Minibinder variants against a Burkholderia LprI-like protein

The target was the lysozyme inhibitor LprI-like N-terminal domain-containing protein from Burkholderia.

Target sequence: MRHAPRFLAVAALAIGHTTTFAAVDCEQHGPTMSNVWICILDQNNQAVERAYRSLEHKLKQRNPDAASALAKSQASWTRFADDTCDYVKAANPQQMIPEDARMSCWVDFSQARVRILKKWEAQLDAPQPAQN

Starting binder sequence: MDLSWVGTLSEEQARRLFSIMEEVLEEFDEIIDSGEVSPKEAEKILSILEIILRIGMYFPEDERVGKIVERRREVFRKFMEFLQ

In silico complex, binder last:
Amino acid sequence: MRHAPRFLAVAALAIGHTTTFAAVDCEQHGPTMSNVWICILDQNNQAVERAYRSLEHKLKQRNPDAASALAKSQASWTRFADDTCDYVKAANPQQMIPEDARMSCWVDFSQARVRILKKWEAQLDAPQPAQN
Amino acid sequence: MDLSWVGTLSEEQARRLFSIMEEVLEEFDEIIDSGEVSPKEAEKILSILEIILRIGMYFPEDERVGKIVERRREVFRKFMEFLQ
């Protein structure tokens, strides 16, 4: 009951504020693989940006030097991921559509980045260690 | 698309790029508002909008880029709705 994921067609919060997750909509944009990939990449890129902005916003209030360091880390991560996925495309010349390898690589790196950004935010919000 | 060149831009070159992105977004918004867009043209525009977001990710601390990304999101939504 408690940790089941929830898509909000009828979930209480959703009504006047119906939330449609972009991920569930991507295959609705027709039969072309270009449209599906555009939707997936955009949703993925926005997830990275949202995770970054959420952490950055909290840090700016509490520790501006850390916020500056996070911004540098994010820019460095972007460059590293882009260069690495260029390598992945080059390493898979036998694929019928080598660009698919690059795009999949970018999604994989982005999902890992979202997870670590959310972990850092959770650590920032954690109460001090204590016995309960 | 290879965007590694974005990471090598000078500050002046980046400002020129941001201006181009701002102009492109307003042009795309006018295009969708006109209603004279084919589905194929909309798909190409959406791919350019995704590239603008990826370029913006190279400048996470830049306030101007933050506004560009917000504006881009609004325009992207209009084109996605048109294709539905």

All structures and binding outcomes described here are predictions, with no affinity measurements behind them.

(1) The binder mutation E50→M replaced a glutamate in helix 3 that lay against target L41 and D42 and hydrogen-bonded to target N45. The interface after this mutation was predicted to be far more stable. In a shifted pose, M50 rested on target L41, binder R54 reached target W106, and binder S47 left target I38. Methionine probably suited the leucine surface better while removing a negative charge beside target D42. This mutant became the parent sequence.

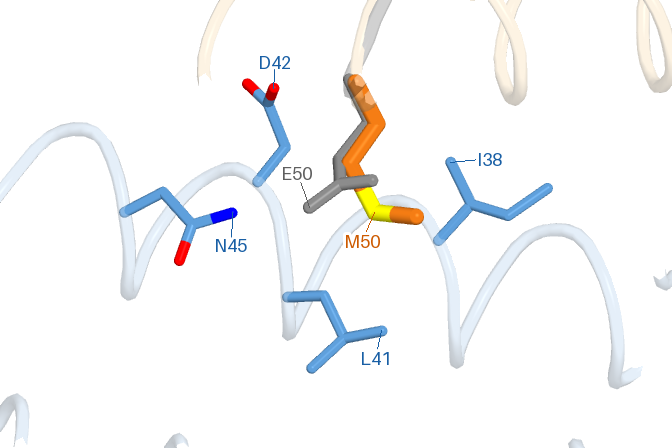
E50→M beside target I38, L41, D42 and N45, with the old side chain in gray, the new one in orange and target residues in blue. Throughout, dashed lines are the polar contacts of just the one model drawn; a bond that most other predictions lack is treated as absent in the text.

(2) D2→S/G66→K changed an aspartate in the binder's N-terminal loop, close to the similarly charged target D86, and a helix 4 glycine that grazed target R53. Modelling indicated greatly improved binding. The pose moved, S2 hydrogen-bonded to target D86, and binder Q84 did so to target H29. K66 lay against target R53, although this put its charge near both R53 and target K60. Relief of acid–acid repulsion was a plausible contributor, but neither mutation was tested alone. Both were carried forward.

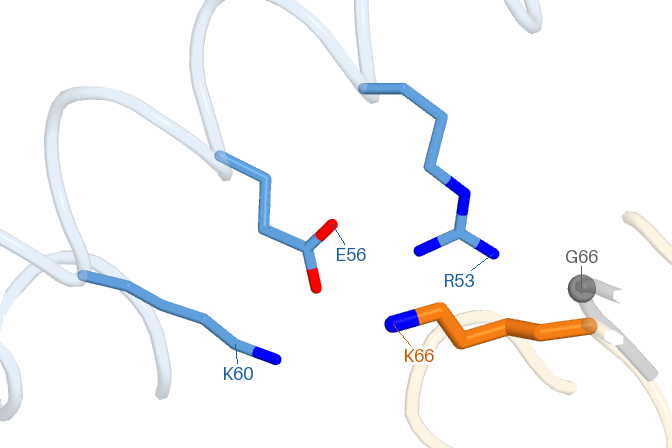
G66→K with target R53, E56 and K60.

(3) E43→Y/I48→Y placed two tyrosines in binder helix 3, where E43 had hydrogen-bonded to target T32 and N35 and I48 had no consistent partner. The pair was predicted to make the binder bind worse. With the binder repositioned, Y43 lay against target S34 and I38, while Y48 found no lasting contact. The lost hydrogen bonds may have mattered, although the bulkier residue at position 48 could also have disturbed the binder itself. The parent sequence was retained.

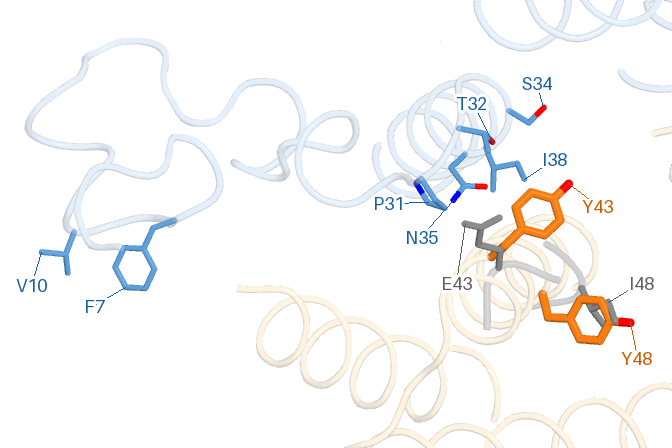
E43→Y/I48→Y with target F7, V10, P31, T32, S34, N35 and I38.

(4) Y58→Q removed a helix 3 ring that rested on target T78, R79 and D82 and hydrogen-bonded to that aspartate. The computed interface was much less stable, and the mutation was dropped. Q58 still touched target T78 and R79 but no longer engaged D82, and the binder's N-terminal residues lost hydrogen bonds to target D86 and E99. Glutamine probably lacked the reach and broad surface of the aromatic side chain.

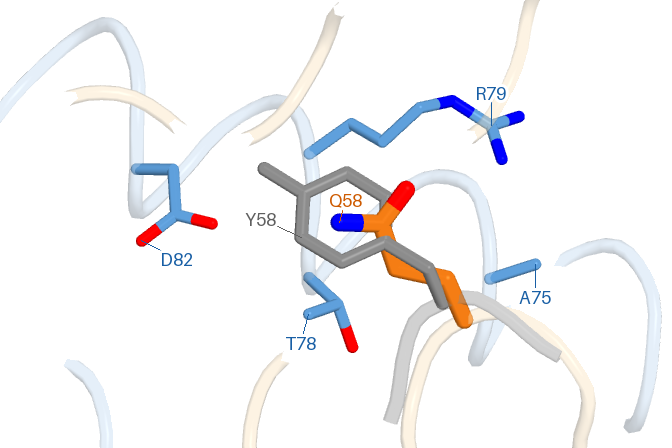
Y58→Q with target A75, T78, R79 and D82.

(5) E43→L/Y58→W altered the helix 3 glutamate bonded to target T32 and N35 and the tyrosine contacting target T78, R79 and D82. The prediction was for essentially unaltered binding. The pose shifted and L43 only brushed target F21, N35 and I38, whereas W58 reproduced the tyrosine's contacts, including its hydrogen bond. This suggested that position 58 accepted another aromatic hydrogen-bond donor and that the bonds of E43 were not essential, though opposing effects could have cancelled. Neither mutation was kept.

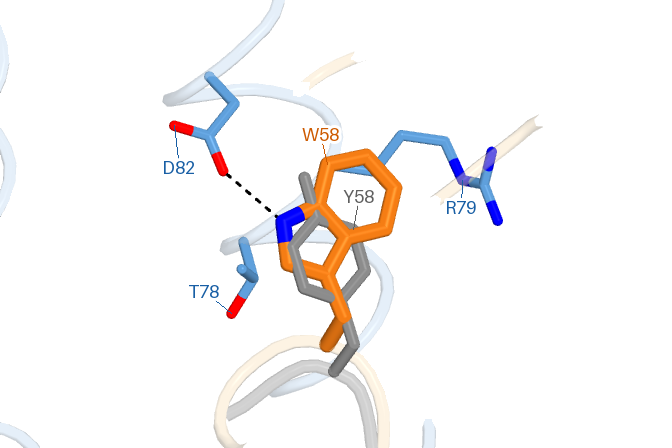
Y58→W with target T78, R79 and D82.

(6) R16→I/M50→A changed a helix 2 arginine without a regular target contact and the methionine that now lay against target L41 and D42. In the model, these mutations made the binder bind far worse. A50 touched target D42 and formed a backbone hydrogen bond with target N45 but no longer reached L41, and binder E43 lost its hold on target N35. Alanine was probably too short to cover the leucine, although an effect of R16→I could not be excluded. The parent sequence stood.

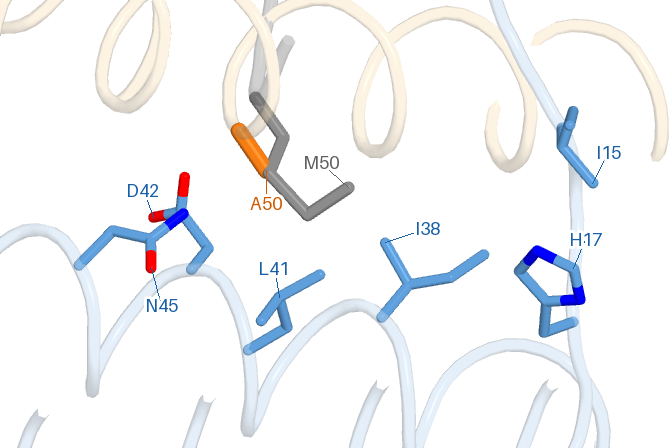
M50→A with target I15, H17, I38, L41, D42 and N45.

(7) E61→K/R72→A replaced a loop glutamate resting on target A71 and a helix 4 arginine salt-bridged to target D42. The resulting interface was expected to be far less stable, and the mutant was set aside. In an altered pose, K61 formed a salt bridge with target E56 but also approached the positive target K60. A72 had no persistent contact, and the binder's N-terminal hydrogen bonds to target D86 and E99 disappeared. Loss of the arginine's bridge was a likely cost, though this pair did not isolate it.

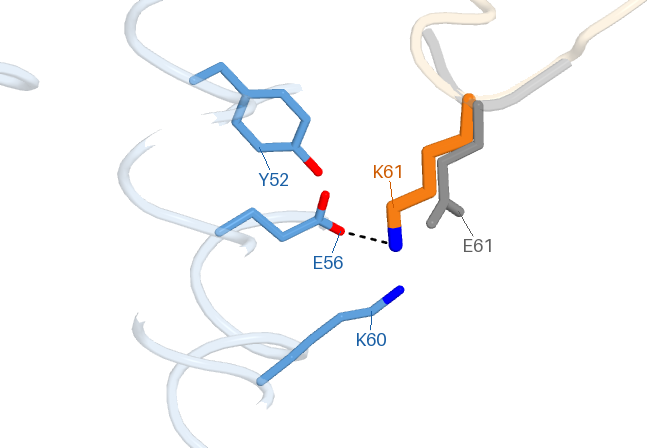
E61→K with target Y52, E56 and K60, the old binder superimposed on the new pose.

(8) R72→Y changed only the arginine paired with target D42. The calculation gave severely impaired binding. Y72 hydrogen-bonded to the same aspartate, and binder M50 and I51 gained contacts with target I38 and A14, respectively. A neutral hydrogen bond apparently could not replace the charge pairing, even with added contacts elsewhere. The parent sequence kept its arginine.

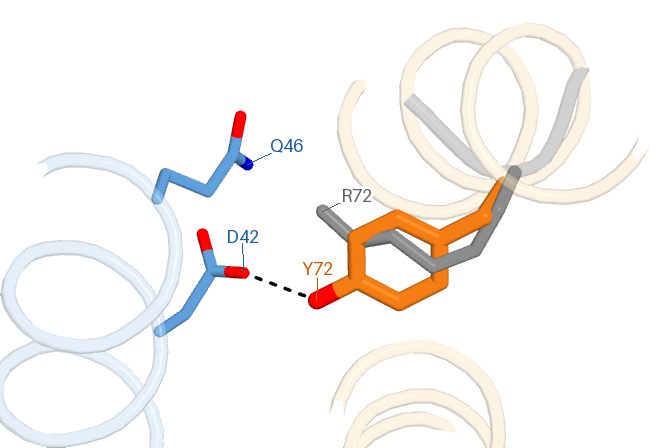
R72→Y with target D42 and Q46.

(9) E27→Q/E63→W removed two binder acids: E27 in helix 2, which had no stable partner, and E63 in helix 4, which skimmed target K60. The mutant was predicted to bind about as well as the parent sequence. Neither new side chain engaged the target consistently, and hydrogen bonds from binder E43 to target N35 and from binder Q84 to target H29 were lost. Both mutated positions were probably too peripheral to matter much, and the mutations were not adopted.

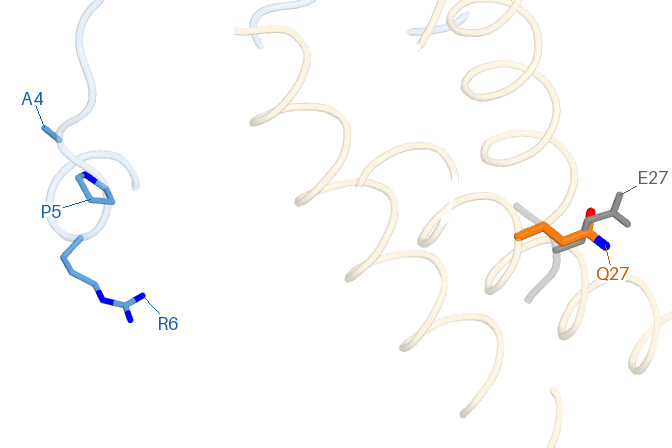
E27→Q with target A4, P5 and R6.

(10) M57→Y replaced a helix 3 methionine that nestled among target V48, W77 and W106 and made a backbone hydrogen bond with target T78. The modelled interface was far less stable. No reliable pose emerged, so the tyrosine's contacts could not be assigned. A rigid ring with a polar tip may have fitted poorly in a hydrophobic site that accommodated flexible methionine. The parent sequence was unchanged.

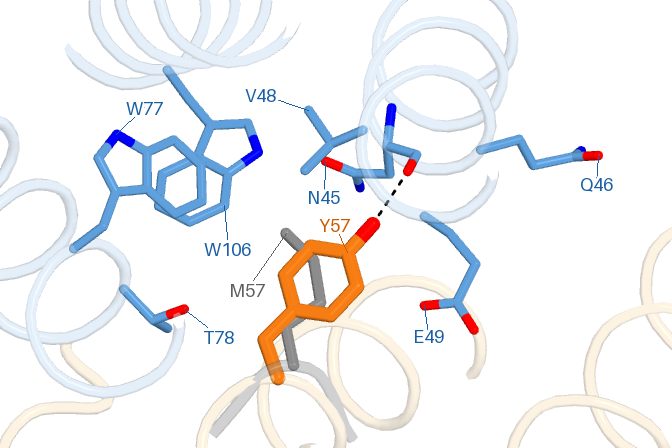
M57→Y with target N45, Q46, V48, E49, W77, T78 and W106.

(11) F76→L reduced the size of a helix 4 side chain lying against target D42. Modelling pointed to improved binding. L76 made only glancing contact with target D42 and Q46. Binder M57 gained a contact with target N45, binder E43 exchanged its hydrogen bond to target N35 for one to S34, and binder Q84 left target H29. The contacts did not clearly explain the gain, although less bulk beside the aspartate may have eased the fit. The mutation entered the parent sequence.

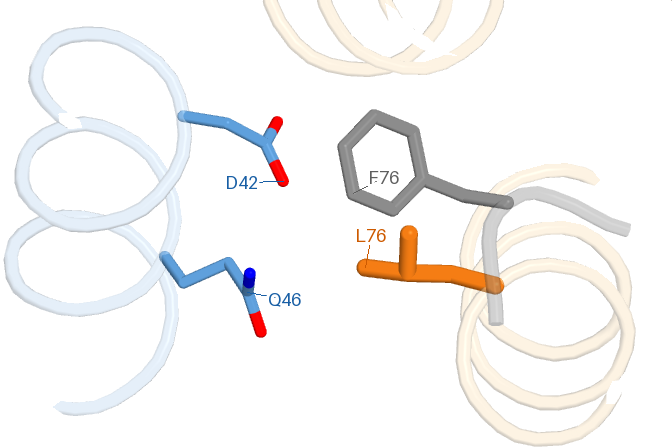
F76→L with target D42 and Q46.

(12) M57→R put a charge in place of the methionine now surrounded by target N45, V48, W77 and W106. The mutation was computed to make the binder bind far worse and was discarded. The mutant could not be placed on the target with confidence. Arginine is flexible, but burying its charge among valine and tryptophan side chains would be costly. Together with the tyrosine result, this implied a need for a slender, nonpolar residue.

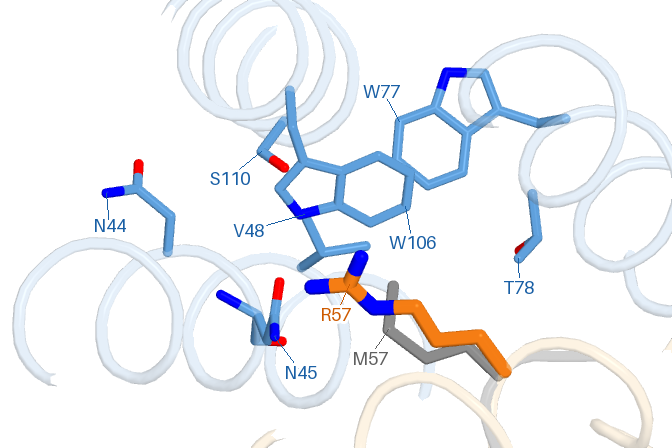
M57→R, overlaid on the earlier design's pose, with target N44, N45, V48, W77, T78, W106 and S110.

(13) S4→D changed a helix 1 serine that hydrogen-bonded to target D86. The interface afterward was predicted to be less stable. D4 sat near target D83 and D86, and binder G7 lost its backbone hydrogen bond with target R79. Repulsion from the acidic patch probably outweighed the contacts gained by binder L46 with target N35 and by binder Q84 with target H29. Serine was retained.

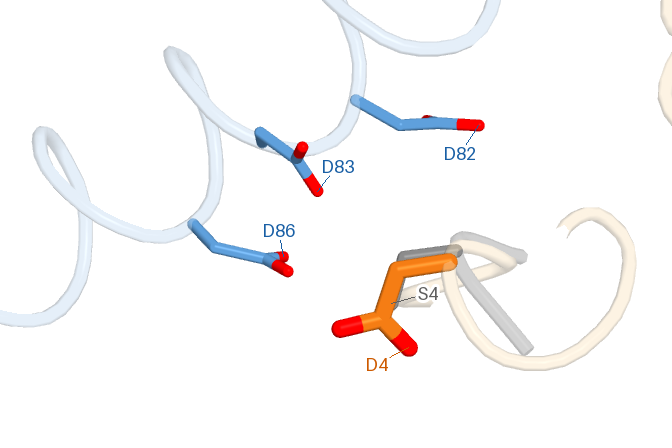
S4→D with target D82, D83 and D86.

(14) R54→V shortened a helix 3 residue that lay along target N45 and W106 and formed a salt bridge with target D82. The model reported strongly impaired binding and gave no dependable pose. Valine offers neither the length nor the charge of arginine, so it probably gave up both the packing and the bridge. The mutation was not carried forward.

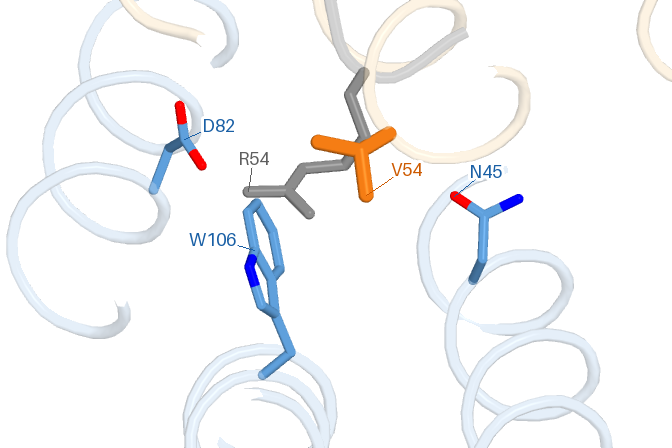
R54→V with target N45, D82 and W106.

(15) R72→L substituted a hydrophobic residue for the helix 4 arginine bridged to target D42. This was predicted to make the binder bind much worse, and the parent sequence remained in place. The mutant's position on the target was too uncertain for contacts to be read. Like alanine and tyrosine before it, leucine lacked a positive charge, supporting the inference that the salt bridge mattered.

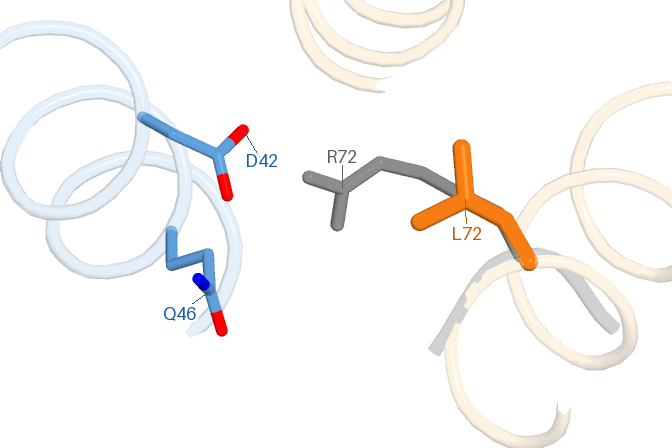
R72→L, overlaid on the earlier design's pose, with target D42 and Q46.

(16) G7→E/R54→Y replaced a helix 1 glycine, which had a backbone hydrogen bond with target R79, and the arginine contacting target N45, W106 and D82. The interface was computed to be far less stable, and no trustworthy pose was obtained. Loss of the salt bridge would agree with the R54→V result, but the added glutamate may also have contributed. Neither mutation was retained.

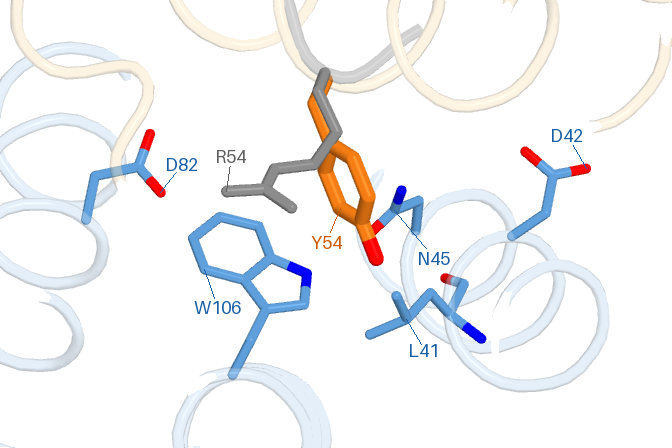
R54→Y, overlaid on the earlier design's pose, with target L41, D42, N45, D82 and W106.

The best design overall carried D2→S/E50→M/G66→K/F76→L. It had a confidently modelled interface and was predicted to bind far better than the starting binder.

Final binder sequence: MSLSWVGTLSEEQARRLFSIMEEVLEEFDEIIDSGEVSPKEAEKILSILMIILRIGMYFPEDERVKKIVERRREVLRKFMEFLQ

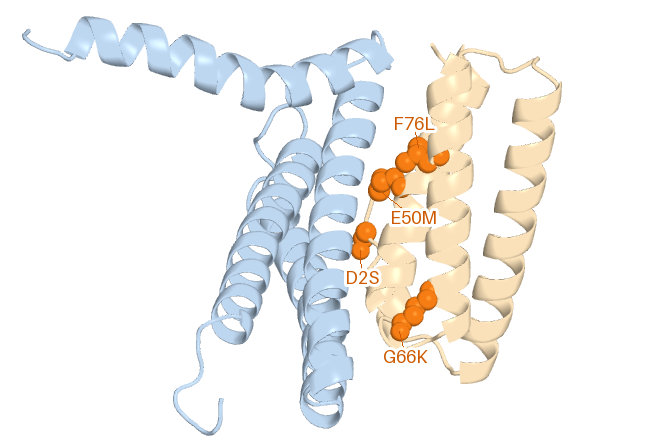
The whole final complex, with the target in pale blue, the binder in pale orange and side chains differing from the start as orange spheres.

The predictions favored a binder that combined hydrophobic packing from helix 3 with positive charges facing the target's aspartates. Binder position 50 was best served by a long nonpolar side chain against target L41, and position 57 by methionine among target V48, W77 and W106. Arginines at binder positions 54 and 72 paired with target D82 and D42, respectively. Position 58 appeared to need an aromatic hydrogen-bond donor, tyrosine or possibly tryptophan, covering target T78 and R79 and reaching D82.

Around this core, the predictions favored small, neutral hydrogen-bonding residues at binder positions 2 and 4 near target D86, and leucine over phenylalanine at 76. Binder K66 formed a salt bridge with target E56 in the final model, although its contribution was never separated from that of S2. The predictions argued against acids facing target D42, D83 or D86, an aromatic or charged residue at binder position 57, loss of the ring at 58, neutral replacements for either interface arginine and, less certainly, a very short side chain at 50.